# A two-helix minibinder against Klebsiella lysozyme

A tryptophan on one helix of Klebsiella lysozyme marked the site for this 64-residue minibinder, with both binder helices resting against it.

Target sequence: CRKTPYYCPAGVLTVGIGSTSKVENRQYVEGEIAERWVNDLIRAEKCTNREFNGAAAPQKVFESMTDGTFNVGCTGLGWYTNGKGQKVRTTLWRHAQAGNWRGVCERLTDFVNSGGKRLQGLVNRREEFKAWCLSDPALKGAK

Starting binder sequence: NEKMIALIDSLENLKKLARHIAQIYIMIMNGEDELSEEELELAERISEMMVEIYLKKMEEEEKQ

Structure prediction before any mutation:
Amino acid sequence: CRKTPYYCPAGVLTVGIGSTSKVENRQYVEGEIAERWVNDLIRAEKCTNREFNGAAAPQKVFESMTDGTFNVGCTGLGWYTNGKGQKVRTTLWRHAQAGNWRGVCERLTDFVNSGGKRLQGLVNRREEFKAWCLSDPALKGAK
Amino acid sequence: NEKMIALIDSLENLKKLARHIAQIYIMIMNGEDELSEEELELAERISEMMVEIYLKKMEEEEKQ
């Protein structure tokens, strides 16, 4: 495992946590990770409401933005550094402020790198989630 | 939190979101394009616990 032990459940088993019962140790560690990820999810949910007009968003759009803030971070989804070194708002953020929820869904695929490395599997899953976001009944009501 | 008021669809979406989050996180942490069957099972177990913990925390907040 190439990540910190706390965010890498499989890595806990490889760092040799001494235990007479690996099943019990695994369940304890997985529970700790689940609780931490829930706390991160709640923080991401608050960010979506505070920064991305979340209370006005269709349900699937709200959940997609919360997924984004969870994985990329509240700052990572809302800001980028331009070519002049200035921190500016992302296009996704601007769509959320304008209530352009289709635009929000469309921009989810912009966030496929963390740490400067592009993973094709991550790209594929972002495209699937974008399609899920766009499937919200509120976005299909324009017919 | 208005998200918790939308019960049935929210529960199904919460389960889907938790599973998606866990799978993505494992992919990113391991630098992998695909998850093994063992990693998929791990993501499922963690996501199920996440749903339970999240719902319990939301119940506690509503007692405020």
């Amino acid at each position: 495992c190439r990540k910190t032990p706390y965010y890498c459940p499989a890595g806990v088993l490889t760092v040799g946590i001494g235990s007479t019962s690996k099943v019990e140790n695994r369940q304890y560690v997985e529970g700790e990770i689940a609780e931490r990820w829930v706390n991160d999810l709640i923080r991401a949910e608050k960010c979506t409401n505070r920064e991305f007009n979340g209370a006005a968003a269709p349900q699937k759009v709200f959940e997609s933005m919360t997924d984004g803030t969870f994985n990329v971070g509240c700052t990572g989804l809302g800001w980028y550094t331009n070519g002049k070194g200035q921190k500016v708002r992302t296009t996704l953020w601007r769509h959320a402020q304008a209530g352009n929820w289709r635009g929000v869904c469309e921009r989810l695929t912009d966030f496929v790198n963390s740490g400067g490395k592009r993973l094709q599997g991550l790209v594929n899953r972002r495209e699937e989630f974008k399609a899920w976001c766009l499937s919200d009944p509120a976005l299909k009501g324009a017919k | 939190n208005e998200k918790m008021i939308a019960l049935i669809d929210s529960l199904e979406n919460l389960k889907k979101l938790a599973r998606h989050i866990a799978q993505i996180y494992i992919m990113i942490m391991n630098g992998e394009d695909e998850l093994s069957e063992e990693e998929l099972e791990l993501a499922e177990r963690i996501s199920e616990m996440m749903v339970e913990i999240y719902l319990k925390k939301m119940e506690e907040e509503e007692k405020q």

All structures and mutation effects described here were computed, not measured.

In the starting complex, the binder's first helix lay across that tryptophan, W37, and the target's F70, L122, F129 and W132. Its second helix followed the target helix from E30 to E45. Each mutant was made from the best design so far and compared with it, and mutations were carried forward only where stated.

## The connecting loop and its neighbours

D33E in the binder was predicted to leave binding about as it was. In the loop between the helices, D33 had hydrogen-bonded to the backbone of target Q120, whereas the longer glutamate only grazed L119, Q120 and G121. That bond apparently contributed little.

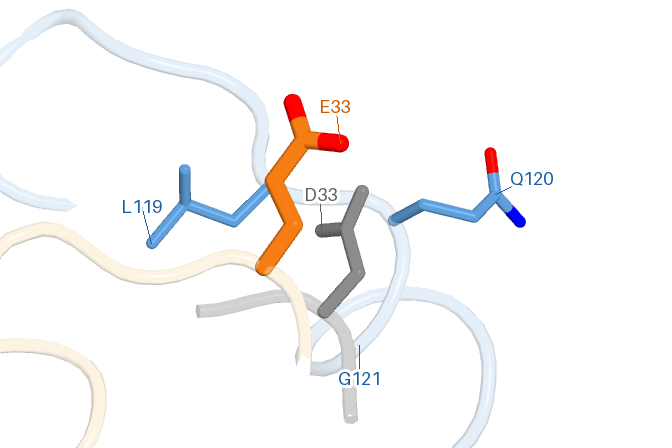
D33E, with the old side chain in gray, the new one in orange, and target L119, Q120 and G121 in blue. In every panel, a dashed line is a polar contact in that particular model; the text counts only contacts that most of the models share.

For the I28Y mutant, the computed strength of binding persisted. This first-helix isoleucine had rested on target L122, while the tyrosine merely brushed S114. Elsewhere, binder A6 gained a backbone hydrogen bond to target Q59 and binder N13 lost its hold on target E63, changes that may have offset each other.

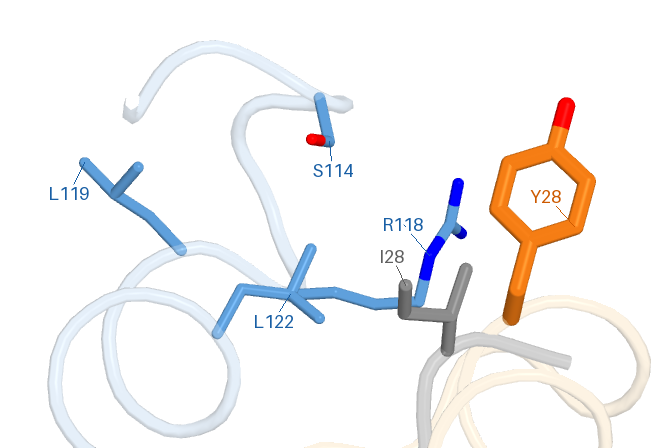
I28Y beside target S114, R118, L119 and L122.

## Along the helical faces

Given Y54F and K57M together, binding was expected to diminish. On the second helix, Y54 had lain against target V38, I42 and E45 and hydrogen-bonded to E45. Phenylalanine, lacking the hydroxyl, scarcely reached V38. Methionine kept contact with target I42 but could not replace K57's salt bridge to E35. Either lost polar link could have mattered, as could the parting of binder N13 from target E63.

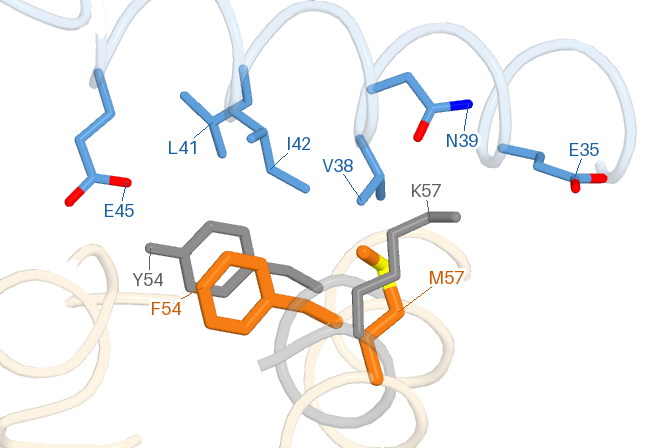
Y54F and K57M with target E35, V38, I42, E45 and their neighbours.

M50T was expected to leave the complex essentially unchanged. In the middle of the second helix, methionine had covered target A34, W37 and V38, of which the short threonine reached only V38. The full reach seemed dispensable, although new contacts from binder I5 and A6 to target N49 may have compensated.

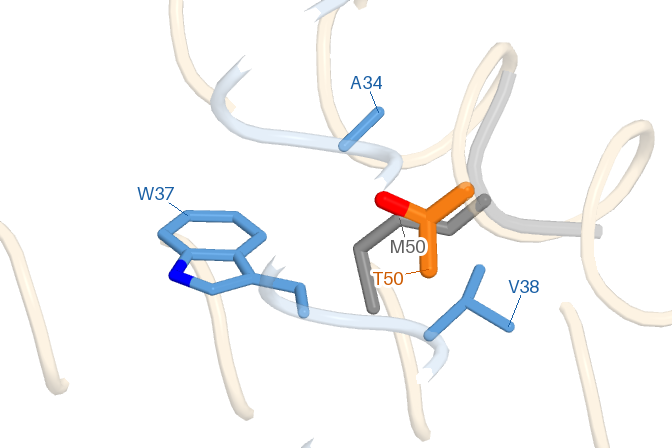
M50T facing target A34, W37 and V38.

M58S was likely neutral for predicted binding, relative to the best design so far. Near the end of the second helix, M58 had leaned on target I42, and serine found no lasting partner. This peripheral hydrophobic contact appeared to count for little.

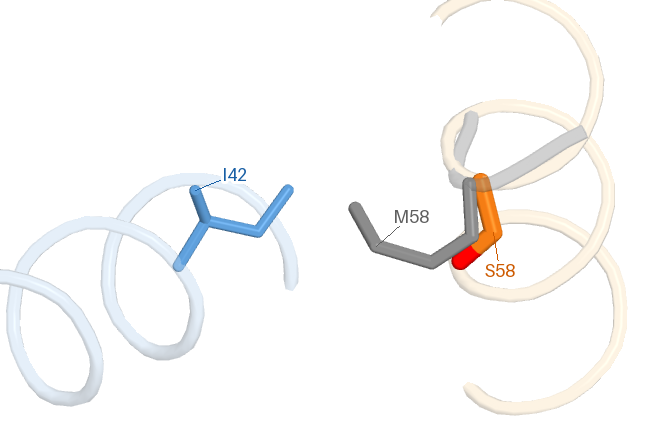
M58S next to target I42.

H20N made the binder, as modelled, bind much as before. Asparagine reproduced both roles of the first-helix histidine, hydrogen-bonding to target D67 and lying against F129. A smaller polar side chain seemed sufficient there.

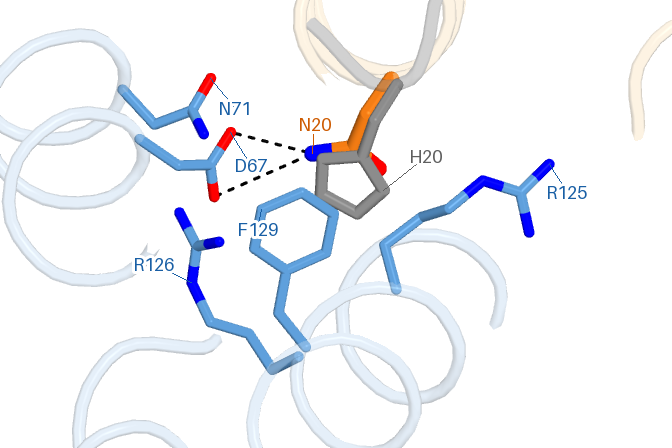
H20N among target D67, N71, R125, R126 and F129.

M50E in the binder weakened predicted binding sharply. Glutamate touched the same target residues as methionine, A34, W37 and V38, but set a carboxylate against their largely nonpolar surface. Since the small, uncharged threonine had been tolerated, the probable cost was stripping water from a charge that had no partner.

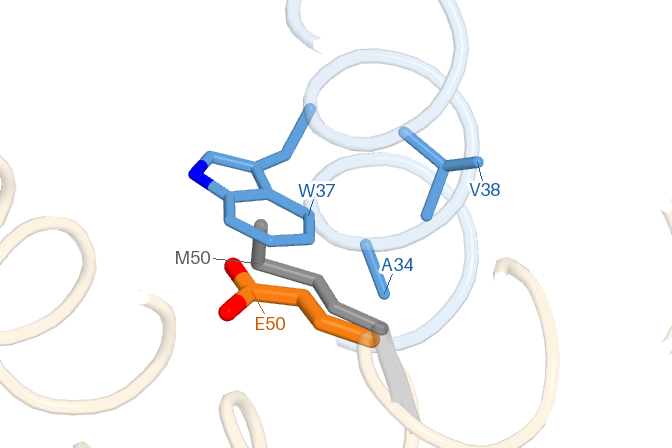
M50E facing target A34, W37 and V38.

For the R45H mutant, modelled binding strength held about steady. Early in the second helix, R45 had formed a salt bridge with target E30 while sitting near the positive R26. Histidine hardly met E30, so the loss of attraction may have been balanced by relief from repulsion.

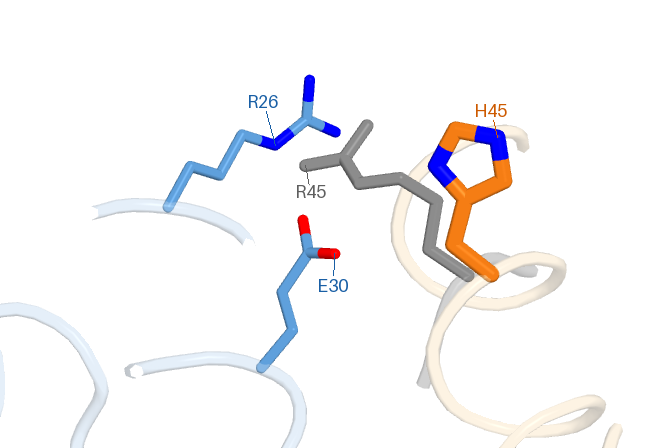
R45H with target R26 and E30.

Given I24T and Y25L together, binding was expected to improve, and this mutant became the best design so far. On the first helix, leucine kept the tyrosine's contacts with target W37 and F70. Threonine only skimmed target N71, L122 and R125, where isoleucine had sat against the latter two. Leucine may have suited the aromatic patch by having no hydroxyl to accommodate, but the contacts showed no clear gain and neither mutation could be credited alone.

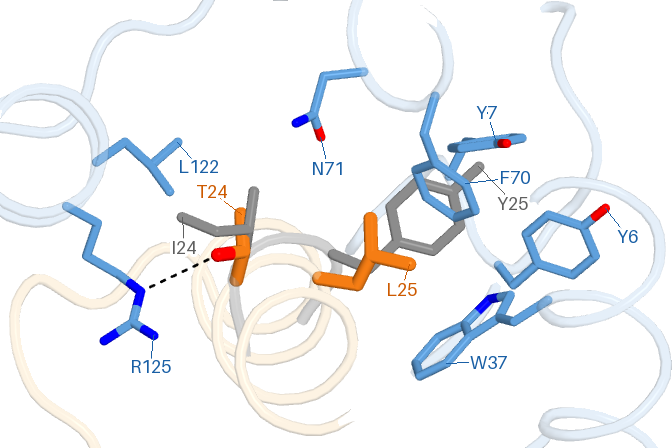
I24T and Y25L with target residues including W37, F70, N71, L122 and R125.

## The N-terminal segment and the target's central helix

L7E was expected to strengthen the complex, and it was carried forward with I24T and Y25L. In the binder's N-terminal loop, leucine had only grazed target E45, and glutamate did no more at Q59. The new contacts arose nearby: binder E2 met target N49, while binder K3 formed backbone-mediated hydrogen bonds with target N49 and A57. A water-friendly side chain at position 7 may have helped the segment settle differently.

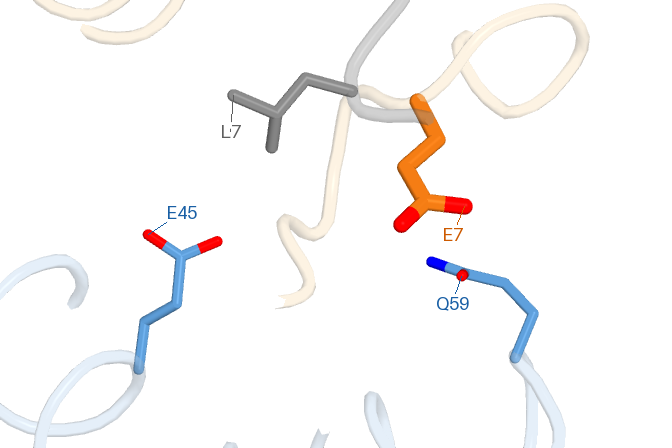
L7E with target E45 and Q59.

R45K with I53F was likely detrimental to predicted binding, relative to the best design so far. Lysine preserved the salt bridge to target E30, and phenylalanine added G31 to the isoleucine's contacts with A34, E35 and V38. However, binder M49 lost target G31, and binder K57 lost both V38 and its salt bridge to E35. The ring may have crowded its second-helix neighbours, though its effect was not isolated.

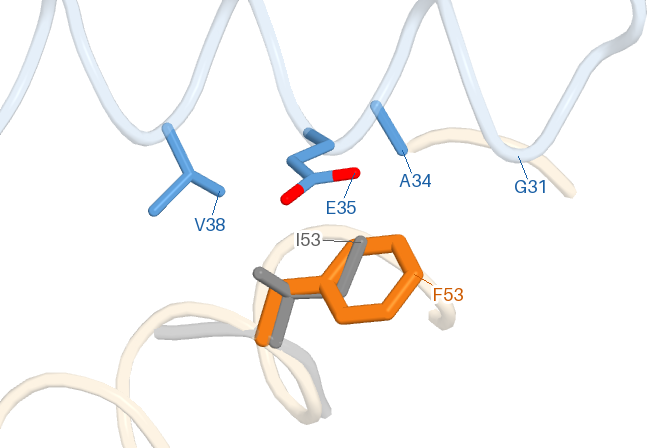
I53F against target G31, A34, E35 and V38.

I46W made the binder, in the prediction, bind far worse. This second-helix isoleucine had nestled among target E30, I33, A34 and W37, and tryptophan retained only E30 and W37. Binder I21, L42 and M49 also lost contacts, suggesting that the indole was too large and disturbed the seating of both helices.

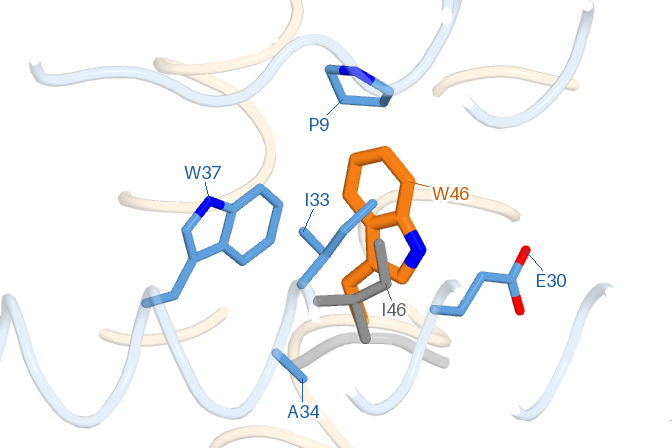
I46W among target P9, E30, I33, A34 and W37.

## The first helix and its polar surroundings

M4I and N13D together were predicted to leave binding roughly as it was, and the pair was not kept. In the N-terminal loop, I4 retained the backbone hydrogen bond to target Q59 but lost the methionine's contact with E45. On the first helix, D13 exchanged a hydrogen bond to target E63 for a salt bridge with K60, still touching W132. It also stayed close to the negative E63, which may have cancelled the benefit.

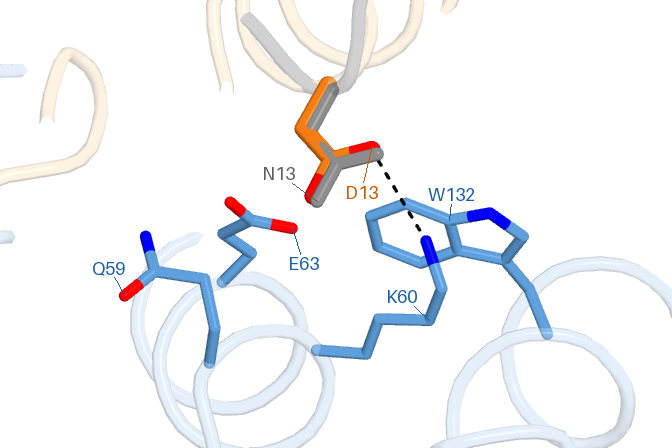
N13D with target Q59, K60, E63 and W132.

For the T24E mutant, computed binding strength barely moved. Threonine by then rested on target L122. Glutamate kept that contact and added a hydrogen bond to N71 and a salt bridge with R126, but also approached the target's acidic D67. In such mixed surroundings, attraction and repulsion plausibly evened out.

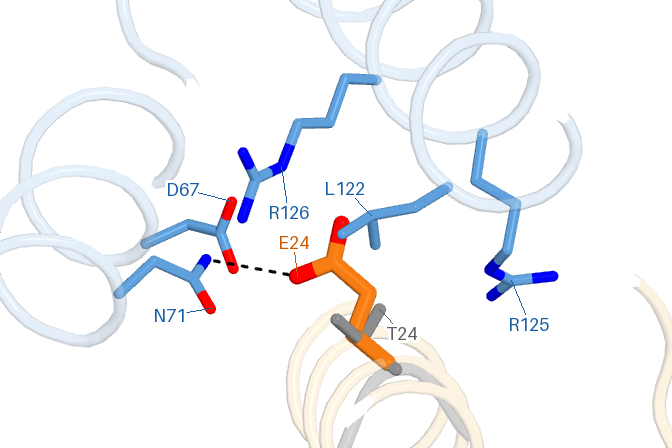
T24E among target D67, N71, L122, R125 and R126.

Given L17R and K57L together, weaker binding was expected. Binder L17 had lain against target D67 and F129. Arginine met F129 and W132 instead, and binder N13 lost its packing against E63 and W132. On the second helix, L57 gave up the salt bridge to target E35 and only brushed V38, N39 and I42. Either a charge crowding the aromatic patch or the missing ion pair could have been responsible.

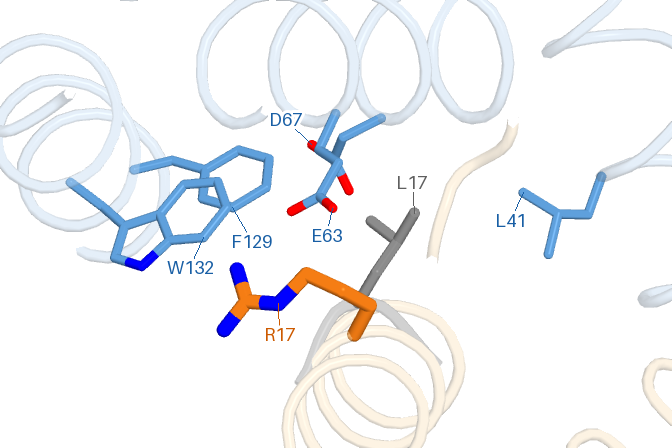
L17R with target L41, E63, D67, F129 and W132.

I28K was expected to leave the complex about as stable as before. Lysine kept the isoleucine's contact with target L122 and hydrogen-bonded to both the side chain and backbone of N71. Those bonds may only have replaced ones otherwise made with water.

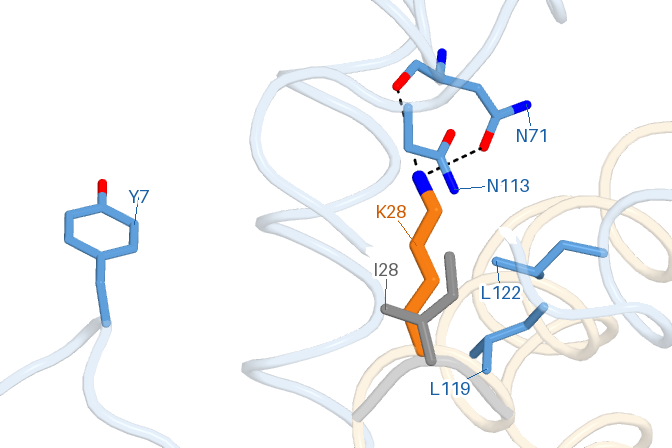
I28K near target Y7, N71, N113, L119 and L122.

I28E was likewise predicted to be neutral relative to the best design so far. Glutamate also stayed against target L122, and it added a hydrogen bond to N113. With an aromatic ring and both charges tolerated, binder position 28 appeared undemanding.

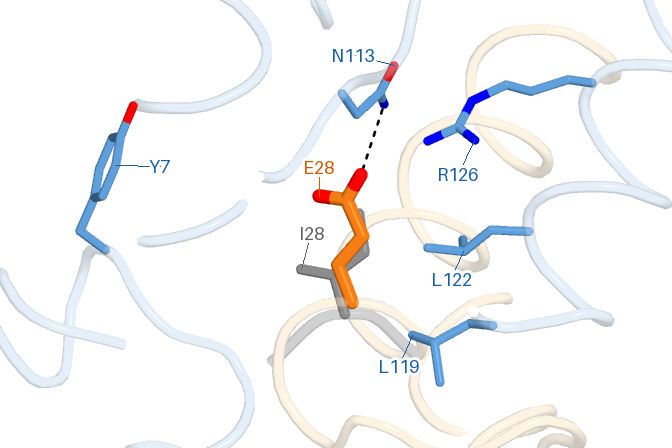
I28E near target Y7, N113, L119, L122 and R126.

N13D alone made the binder, as modelled, bind the target better, and it was kept. Aspartate again traded the hydrogen bond to target E63 for a salt bridge with K60 and stayed on W132, but this time it no longer pressed against E63. Binder I5 also shifted from target E63 to E45 and T66. Gaining the ion pair without the nearby like charge may explain why it fared better than it had alongside M4I.

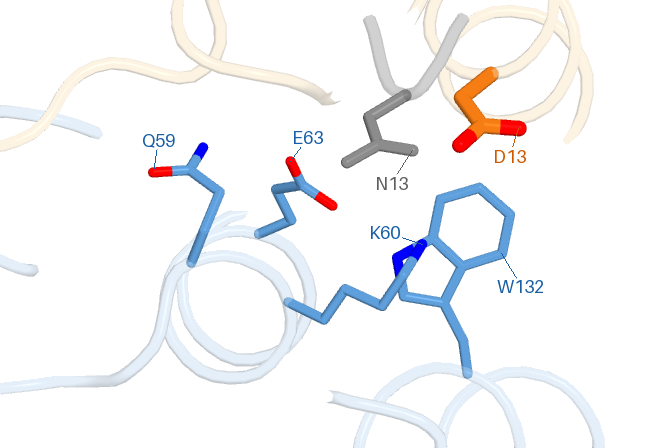
N13D beside target Q59, K60, E63 and W132.

## The interface as a whole

The best design overall carried L7E, N13D, I24T and Y25L, and its predicted binding was far better than that of the start, with a confidently modelled interface.

Final binder sequence: NEKMIAEIDSLEDLKKLARHIAQTLIMIMNGEDELSEEELELAERISEMMVEIYLKKMEEEEKQ

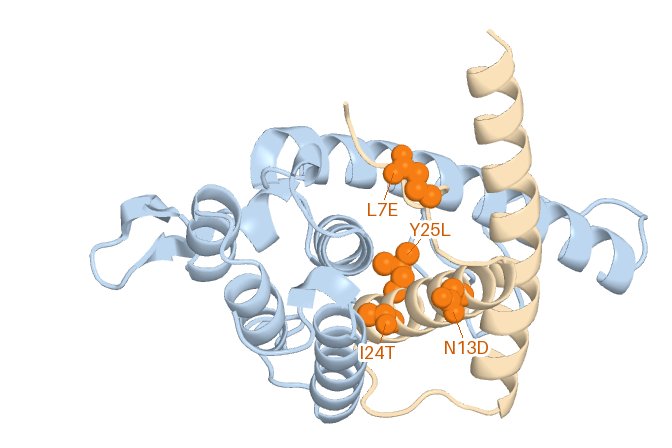
The whole final complex, with the target in pale blue, the binder in pale orange, and side chains that differ from the start as orange spheres.

The predictions favored an uncharged, closely fitted core around target W37, F70, A34 and V38, supplied by binder I21, L25, I46, M50 and I53. Medium-sized aliphatic side chains suited it, although position 50 also accepted threonine. The clearest things to avoid were a bulky ring at 46 and a negative charge at 50. Phenylalanine at 53 was also suspect, as was arginine in place of L17 beside target F129, but each was seen only with a second mutation.

Around that core, the predictions favored complementary polar groups: aspartate at binder position 13, paired with target K60 and clear of E63, and probably lysine at 57 for target E35 and tyrosine at 54 for target E45. Every mutant that lost the salt bridge from binder K57 fared worse, though none isolated it. Glutamate was preferred to leucine at binder position 7, apparently through its effect on the N-terminal segment. Binder positions 20, 28, 33, 45 and 58 tolerated the single mutations tried, and extra polar bonds from positions 24 and 28 brought no predicted gain.